# Side-chain changes in an antibody Fv modelled against a T9SS sorting domain

The binder covers a patch of strands and adjoining loops on the T9SS type A sorting domain-containing protein from Xylanibacter muris. This surface mixes hydrophobic, polar and charged side chains with accessible backbone. All structures and binding effects described here are computed, not measured.

Target sequence: PNPFVTSTDIKVNIPTSANTAMLNIYDLSGKQIKSIQVNERGEHSIYVTSESLAPGMYIYSLIIDGKLIDTKRMVVTQ

Starting antibody Fv: VH: QVQLQESGPGLVKPSETLSLTCSISGVSISDYLWSWIRQSPGKGLEWIGYIYYGGKTNYNPSLKSRLTISVDTSKNQFSLKITSVTAADTAVYYCASRDYDSIFAFEYWGQGTPVTVSS VL: EIVLTQSPATLSVSPGGRASLSCRASQSIEYALSWYQQKPGQAPRLVIYGASYLETDISPRFSGSRSGTDFNLTISRMQSGDFAVYFCQQSHNGTYTFGQGTKLEIK

Numbering is sequential along each chain. Each mutant is built from, and compared with, the best design so far, called the parent.

## Heavy-chain Asn58Asp and light-chain Tyr53Asn

Heavy-chain Asn58 in CDR-H2 has no steady contact, while light-chain Tyr53 in CDR-L2 lies against target Leu68 and hydrogen-bonds to its backbone. The mutant ranks better and becomes the parent. Asn53 keeps the bond, light-chain Tyr49 now meets Leu68, and Asp58 makes no lasting contact. The ring at position 53 appears dispensable, although either change could supply the gain.

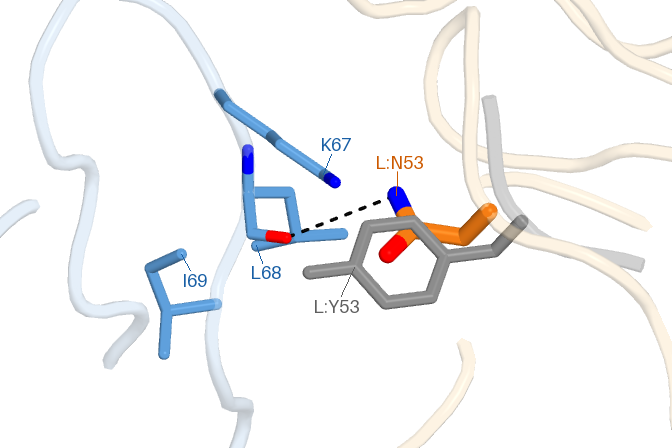
Light-chain Tyr53Asn is shown with the old side chain in gray, the new in orange, and target Lys67, Leu68 and Ile69 in blue. The close-ups each come from a single predicted structure, whose polar contacts are dashed; some don't hold up in repeat predictions, and the text doesn't count them.

## Heavy-chain Tyr100Trp and Asp101Tyr

In CDR-H3, Tyr100 rests on target Leu28, Ile59 and Arg73, and Asp101 grazes Thr71, Lys72 and Arg73. The modelled interface deteriorates. Trp100 exchanges target Leu28 for Lys72, Tyr101 only brushes Thr71, and heavy-chain Tyr52 leaves target Ser29. Added bulk may displace the loop, and an acid near Arg73 is lost.

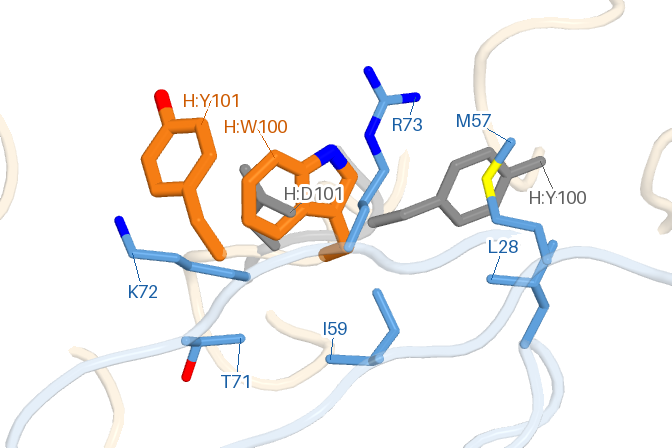
Heavy-chain Tyr100Trp and Asp101Tyr appear with target Leu28, Ile59, Thr71, Lys72 and Arg73.

## Light-chain Glu30Phe and Gly94Tyr

Glu30 in CDR-L1 skims target Gln32, and Gly94 in CDR-L3 forms a backbone-to-backbone hydrogen bond with target Gly30. The predicted loss is large. No reliable binding pose emerges, so new contacts cannot be assigned. Such a close backbone approach may leave no room for tyrosine, but Phe30 could also contribute.

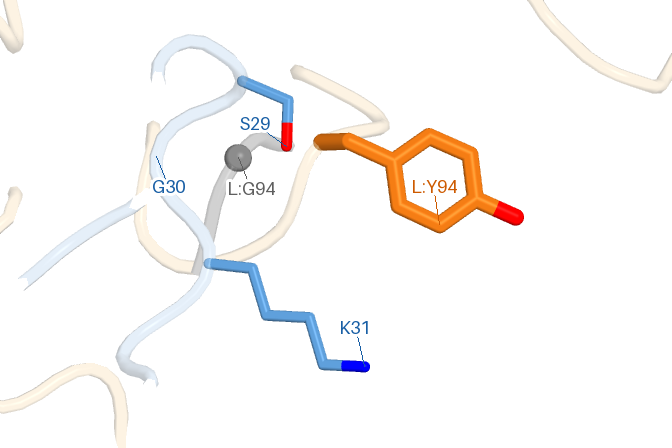
Light-chain Gly94Tyr is drawn beside target Ser29, Gly30 and Lys31.

## Light-chain Asn53Phe and Asn93Gln

Asn53 bonds to the backbone of target Leu68; Asn93 in CDR-L3 bonds to that of Gln32 and lies against Lys31. This mutant ranks worse. Phe53, whose side chain cannot hydrogen-bond, only grazes target Leu68 and Ile69, while Gln93 keeps its bond but leaves Lys31. Either lost interaction could matter.

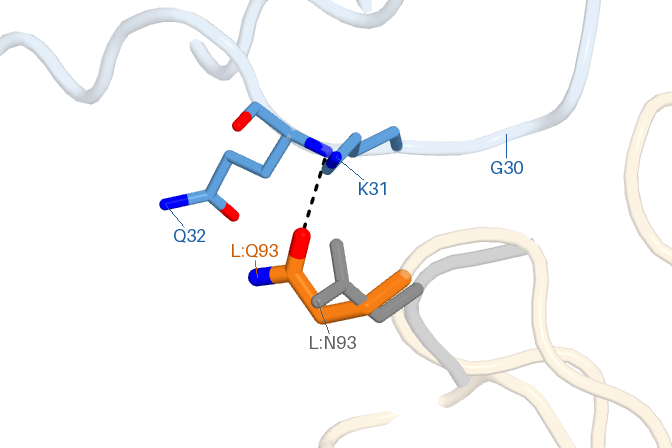
Light-chain Asn93Gln appears with target Gly30, Lys31 and Gln32.

## Heavy-chain Arg98Tyr and light-chain Tyr31Glu

Arg98 in CDR-H3 hydrogen-bonds to the backbone of target Leu28. Tyr31 in CDR-L1 bonds to target Tyr26 and covers Ile63 and Leu68. Together the changes are expected to reduce affinity sharply. Tyr98 keeps the bond and reaches target Ile59, but Glu31 retains only Ile63. The cost cannot be divided between the changes.

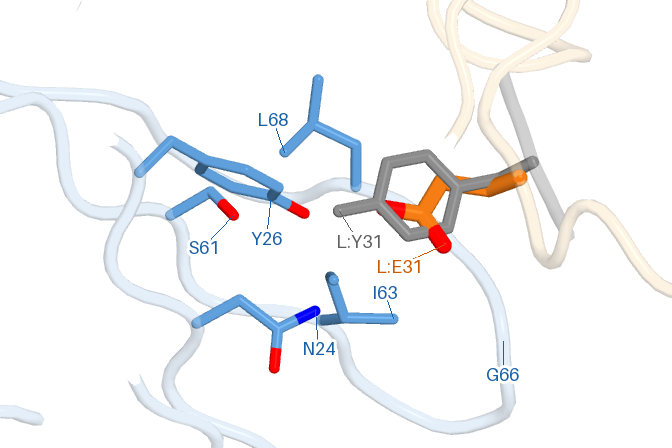
Light-chain Tyr31Glu is shown with target Asn24, Tyr26, Ile63 and Leu68.

## Heavy-chain Arg98Tyr and light-chain Asn53Ile

The parent's Arg98 and Asn53 bond to the backbone at target Leu28 and Leu68, respectively. A predicted loss follows. Tyr98 scarcely reaches Leu28, and Ile53 contacts Leu68 without a bond. Heavy-chain Tyr50 and light-chain Tyr96 gain bonds to target Ser29, but these apparently do not compensate.

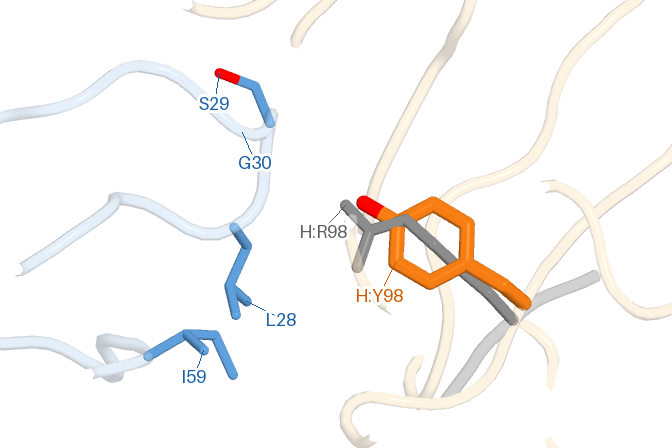
Heavy-chain Arg98Tyr is drawn near target Leu28, Ser29, Gly30 and Ile59.

## Light-chain Asn53Tyr and Asn93Asp

Asn53, bonded to the target Leu68 backbone, reverts to tyrosine, and Asn93, which contacts target Lys31 and Gln32, becomes acidic. The mutant ranks far worse. Its pose is too uncertain for contacts to explain the result. Tyr53 was accommodated in the starting design, so the combination may be responsible.

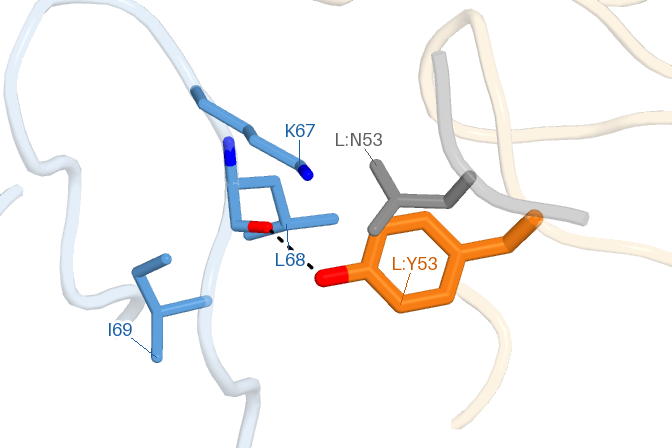
Light-chain Asn53Tyr appears beside target Lys67, Leu68 and Ile69.

## Heavy-chain Leu33Asn and Tyr50Thr

Leu33 in CDR-H1 lightly touches target Leu28 and Ser29, and Tyr50 in CDR-H2 rests on Ser29. The modelled interface deteriorates severely. Asn33 gains a bond to the Leu28 backbone, but Thr50 loses steady contact and heavy-chain Tyr53 leaves Leu28. Smaller polar residues probably enclose this target loop less well.

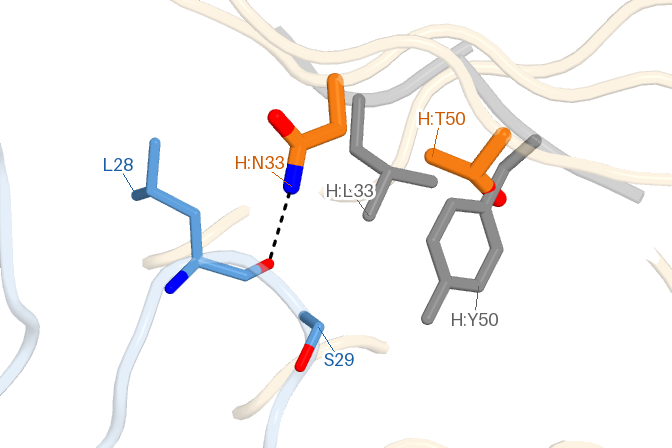
Heavy-chain Leu33Asn and Tyr50Thr are shown with target Leu28 and Ser29.

## Heavy-chain Asp101Gln and Ile103Trp

Asp101 grazes target Thr71, Lys72 and Arg73, while Ile103, also in CDR-H3, sits on Tyr26 and Ile59. The pair is expected to reduce affinity. Gln101 only brushes Thr71, and Trp103 contacts Tyr26 and Leu68. Light-chain Tyr31 and Asn53 both lose their hold on target Leu68, suggesting that tryptophan crowds its neighbours; the lost charge may also count.

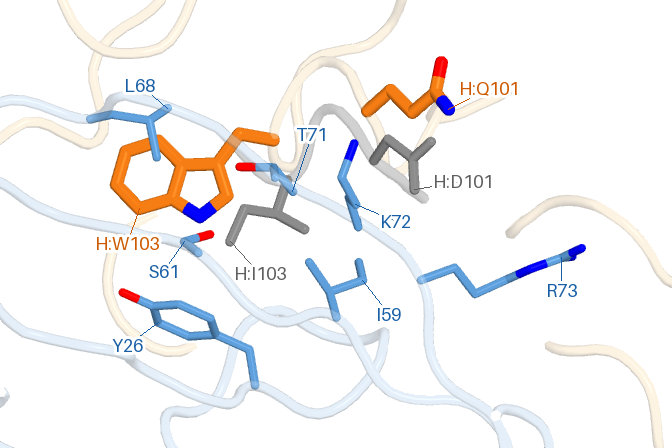
Heavy-chain Ile103Trp and Asp101Gln appear with target Tyr26, Ile59, Leu68, Thr71 and Arg73.

## Heavy-chain Tyr53Asp and light-chain Ser52Lys

Heavy-chain Tyr53 in CDR-H2 lies on target Leu28 and Met57, and light-chain Ser52 in CDR-L2 skims Lys67. The modelled interface improves, and both changes enter the parent. Asp53 retains Leu28, while Lys52 bonds to the target Asp65 backbone and runs along Gly66 and Lys67. Heavy-chain Asp99 gains a salt bridge to target Arg73, and heavy-chain Arg98 a bond to the Ser29 backbone. Lysine's reach plausibly helps, though its effect is not isolated.

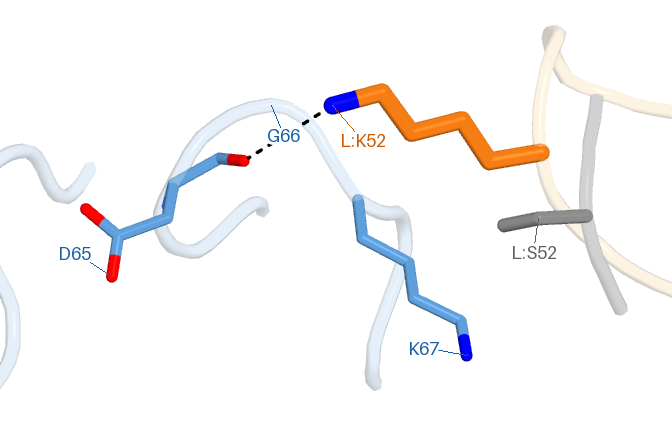
Light-chain Ser52Lys is drawn with target Asp65, Gly66 and Lys67.

## Heavy-chain Arg98Asn and light-chain Tyr96Arg

Arg98 now bonds to the backbone of target Leu28 and Ser29, whereas Tyr96 in CDR-L3 has no steady contact. The result is a large predicted loss. Arg96 bonds to the Ser29 backbone, but Asn98 seems too short to reach the target. Heavy-chain Asp31 and Asp99 also lose salt bridges to target Arg73, suggesting a wider shift.

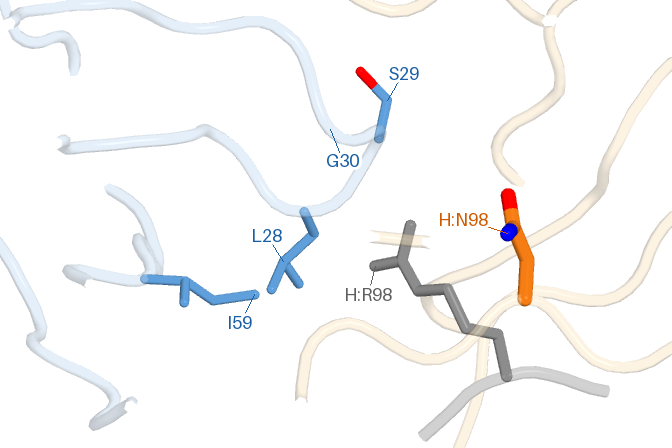
Heavy-chain Arg98Asn is shown near target Leu28, Ser29, Gly30 and Ile59.

## Heavy-chain Leu33Ile and Ile103Thr

Leu33 brushes target Leu28 and Ser29, and Ile103 contacts Tyr26 and Ile59. This mutant ranks far worse. Ile33 only grazes Leu28, Thr103 makes no steady contact, and heavy-chain Asp31 and Asp99 release target Arg73. Threonine is probably too small and polar for the hydrophobic patch, although Ile33 may share the cost.

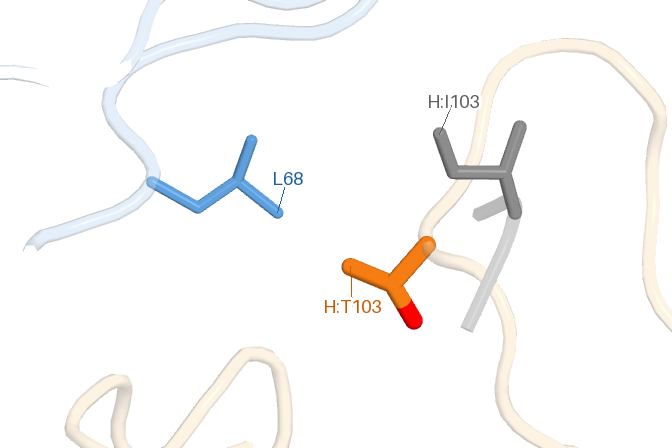
Heavy-chain Ile103Thr appears near target Leu68, with the old binder overlaid on the new pose.

## Light-chain Tyr31Glu and Asn93Asp

In the current parent, Tyr31 rests on target Ile63 and Gly66, and Asn93 contacts Lys31 and bonds to the Gln32 backbone. The changes are expected to enhance affinity and are carried forward. Glu31 hydrogen-bonds to target Asn24 and Tyr26 while keeping Ile63, and light-chain Glu30 bonds to Gln32; Asp93 merely grazes Lys31. The new bonds probably outweigh those lost. Both changes appeared earlier in mutants that ranked far worse, so their effects likely depend on the accompanying changes or the parent.

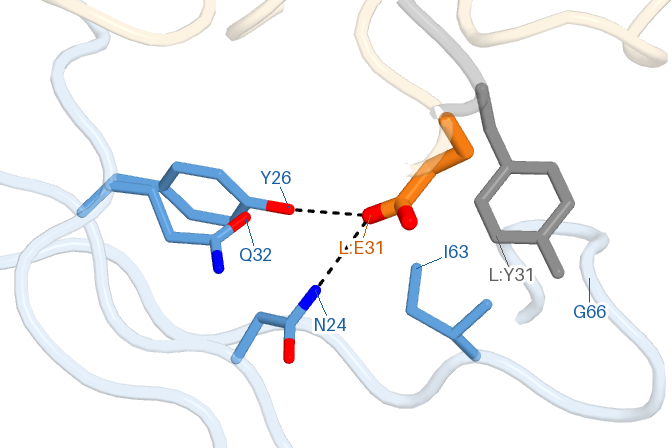
Light-chain Tyr31Glu is drawn with target Asn24, Tyr26, Gln32, Ile63 and Gly66.

## Heavy-chain Asp101Ile and light-chain Asn53Gln

Asp101 now forms a salt bridge with target Arg73, and Asn53 contacts Lys67 and bonds to the Leu68 backbone. The modelled interface deteriorates sharply. Ile101 touches target Thr71 and Arg73 but cannot pair charges. Gln53 keeps its bond, yet both it and light-chain Lys52 leave target Lys67. The lost salt bridge and looser CDR-L2 fit are both plausible causes.

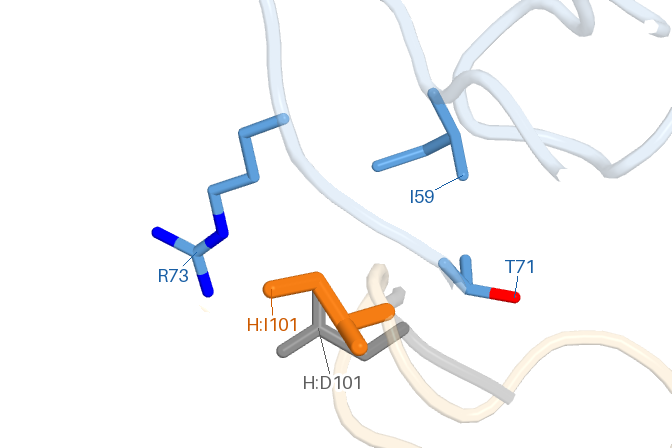
Heavy-chain Asp101Ile is shown with target Ile59, Thr71 and Arg73.

## Heavy-chain Phe106Trp and light-chain His92Phe

Phe106 in CDR-H3 has no steady contact; His92 in CDR-L3 lies against target Gln32 and bonds with it backbone to backbone. The mutant ranks about the same, and the parent stays. Trp106 likewise makes no lasting contact, and Phe92 preserves both interactions, probably because the bond needs no particular side chain and either ring can pack.

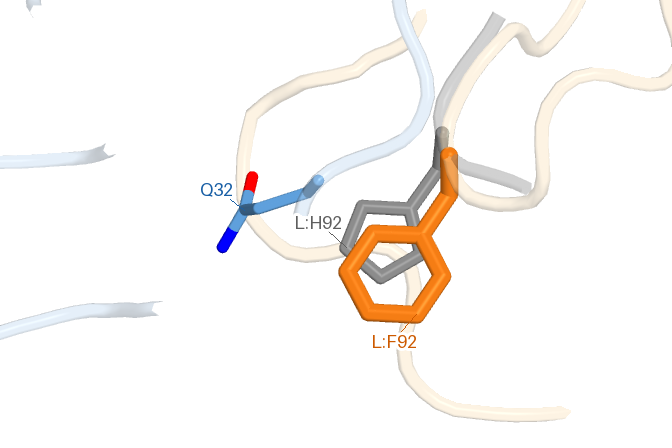
Light-chain His92Phe appears beside target Gln32.

## The final design and the target's preferences

The best design carries heavy-chain Tyr53Asp and Asn58Asp with light-chain Tyr31Glu, Ser52Lys, Tyr53Asn and Asn93Asp. It ranks far better than the start, and its interface is predicted with confidence.

Final sequence: VH: QVQLQESGPGLVKPSETLSLTCSISGVSISDYLWSWIRQSPGKGLEWIGYIYDGGKTDYNPSLKSRLTISVDTSKNQFSLKITSVTAADTAVYYCASRDYDSIFAFEYWGQGTPVTVSS VL: EIVLTQSPATLSVSPGGRASLSCRASQSIEEALSWYQQKPGQAPRLVIYGAKNLETDISPRFSGSRSGTDFNLTISRMQSGDFAVYFCQQSHDGTYTFGQGTKLEIK

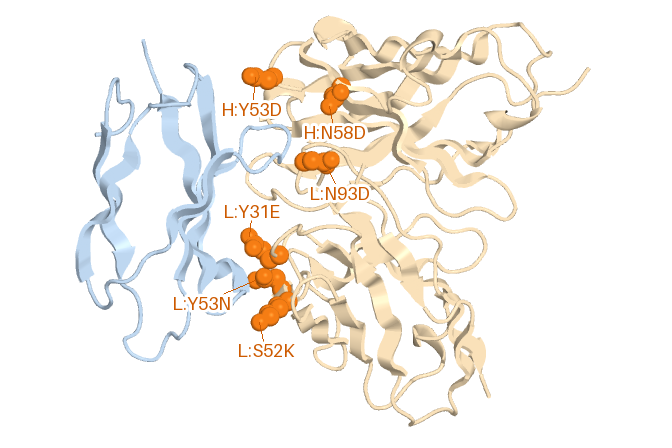
The final complex shows the target in pale blue, the binder in pale orange, and side chains that differ from the start as orange spheres.

Because the changes came in pairs, individual preferences remain inferences. At target Leu28 and Ser29, the predictions favor enclosure by heavy-chain Leu33, Tyr50, Tyr52 and Tyr100, with the long Arg98 bonding to the backbone. Target Tyr26, Ile59 and Leu68 suit a mid-sized hydrophobic residue, heavy-chain Ile103, supported by Phe104. Target Arg73 calls for acids, supplied by heavy-chain Asp99 and Asp101.

On the light chain, the predictions favor Glu31 bonding to target Asn24 and Tyr26, Glu30 to Gln32, and Lys52 and the compact Asn53 to the backbone at target Asp65 and Leu68. Light-chain position 92 accepts histidine or phenylalanine.

The predictions argue against replacing heavy-chain Arg98, neutralizing Asp101, substituting tryptophan or threonine for Ile103, or shrinking Leu33 and Tyr50 together. They also disfavor larger or nonpolar replacements for light-chain Asn53, and bulky rings placed together at light-chain positions 30 and 94.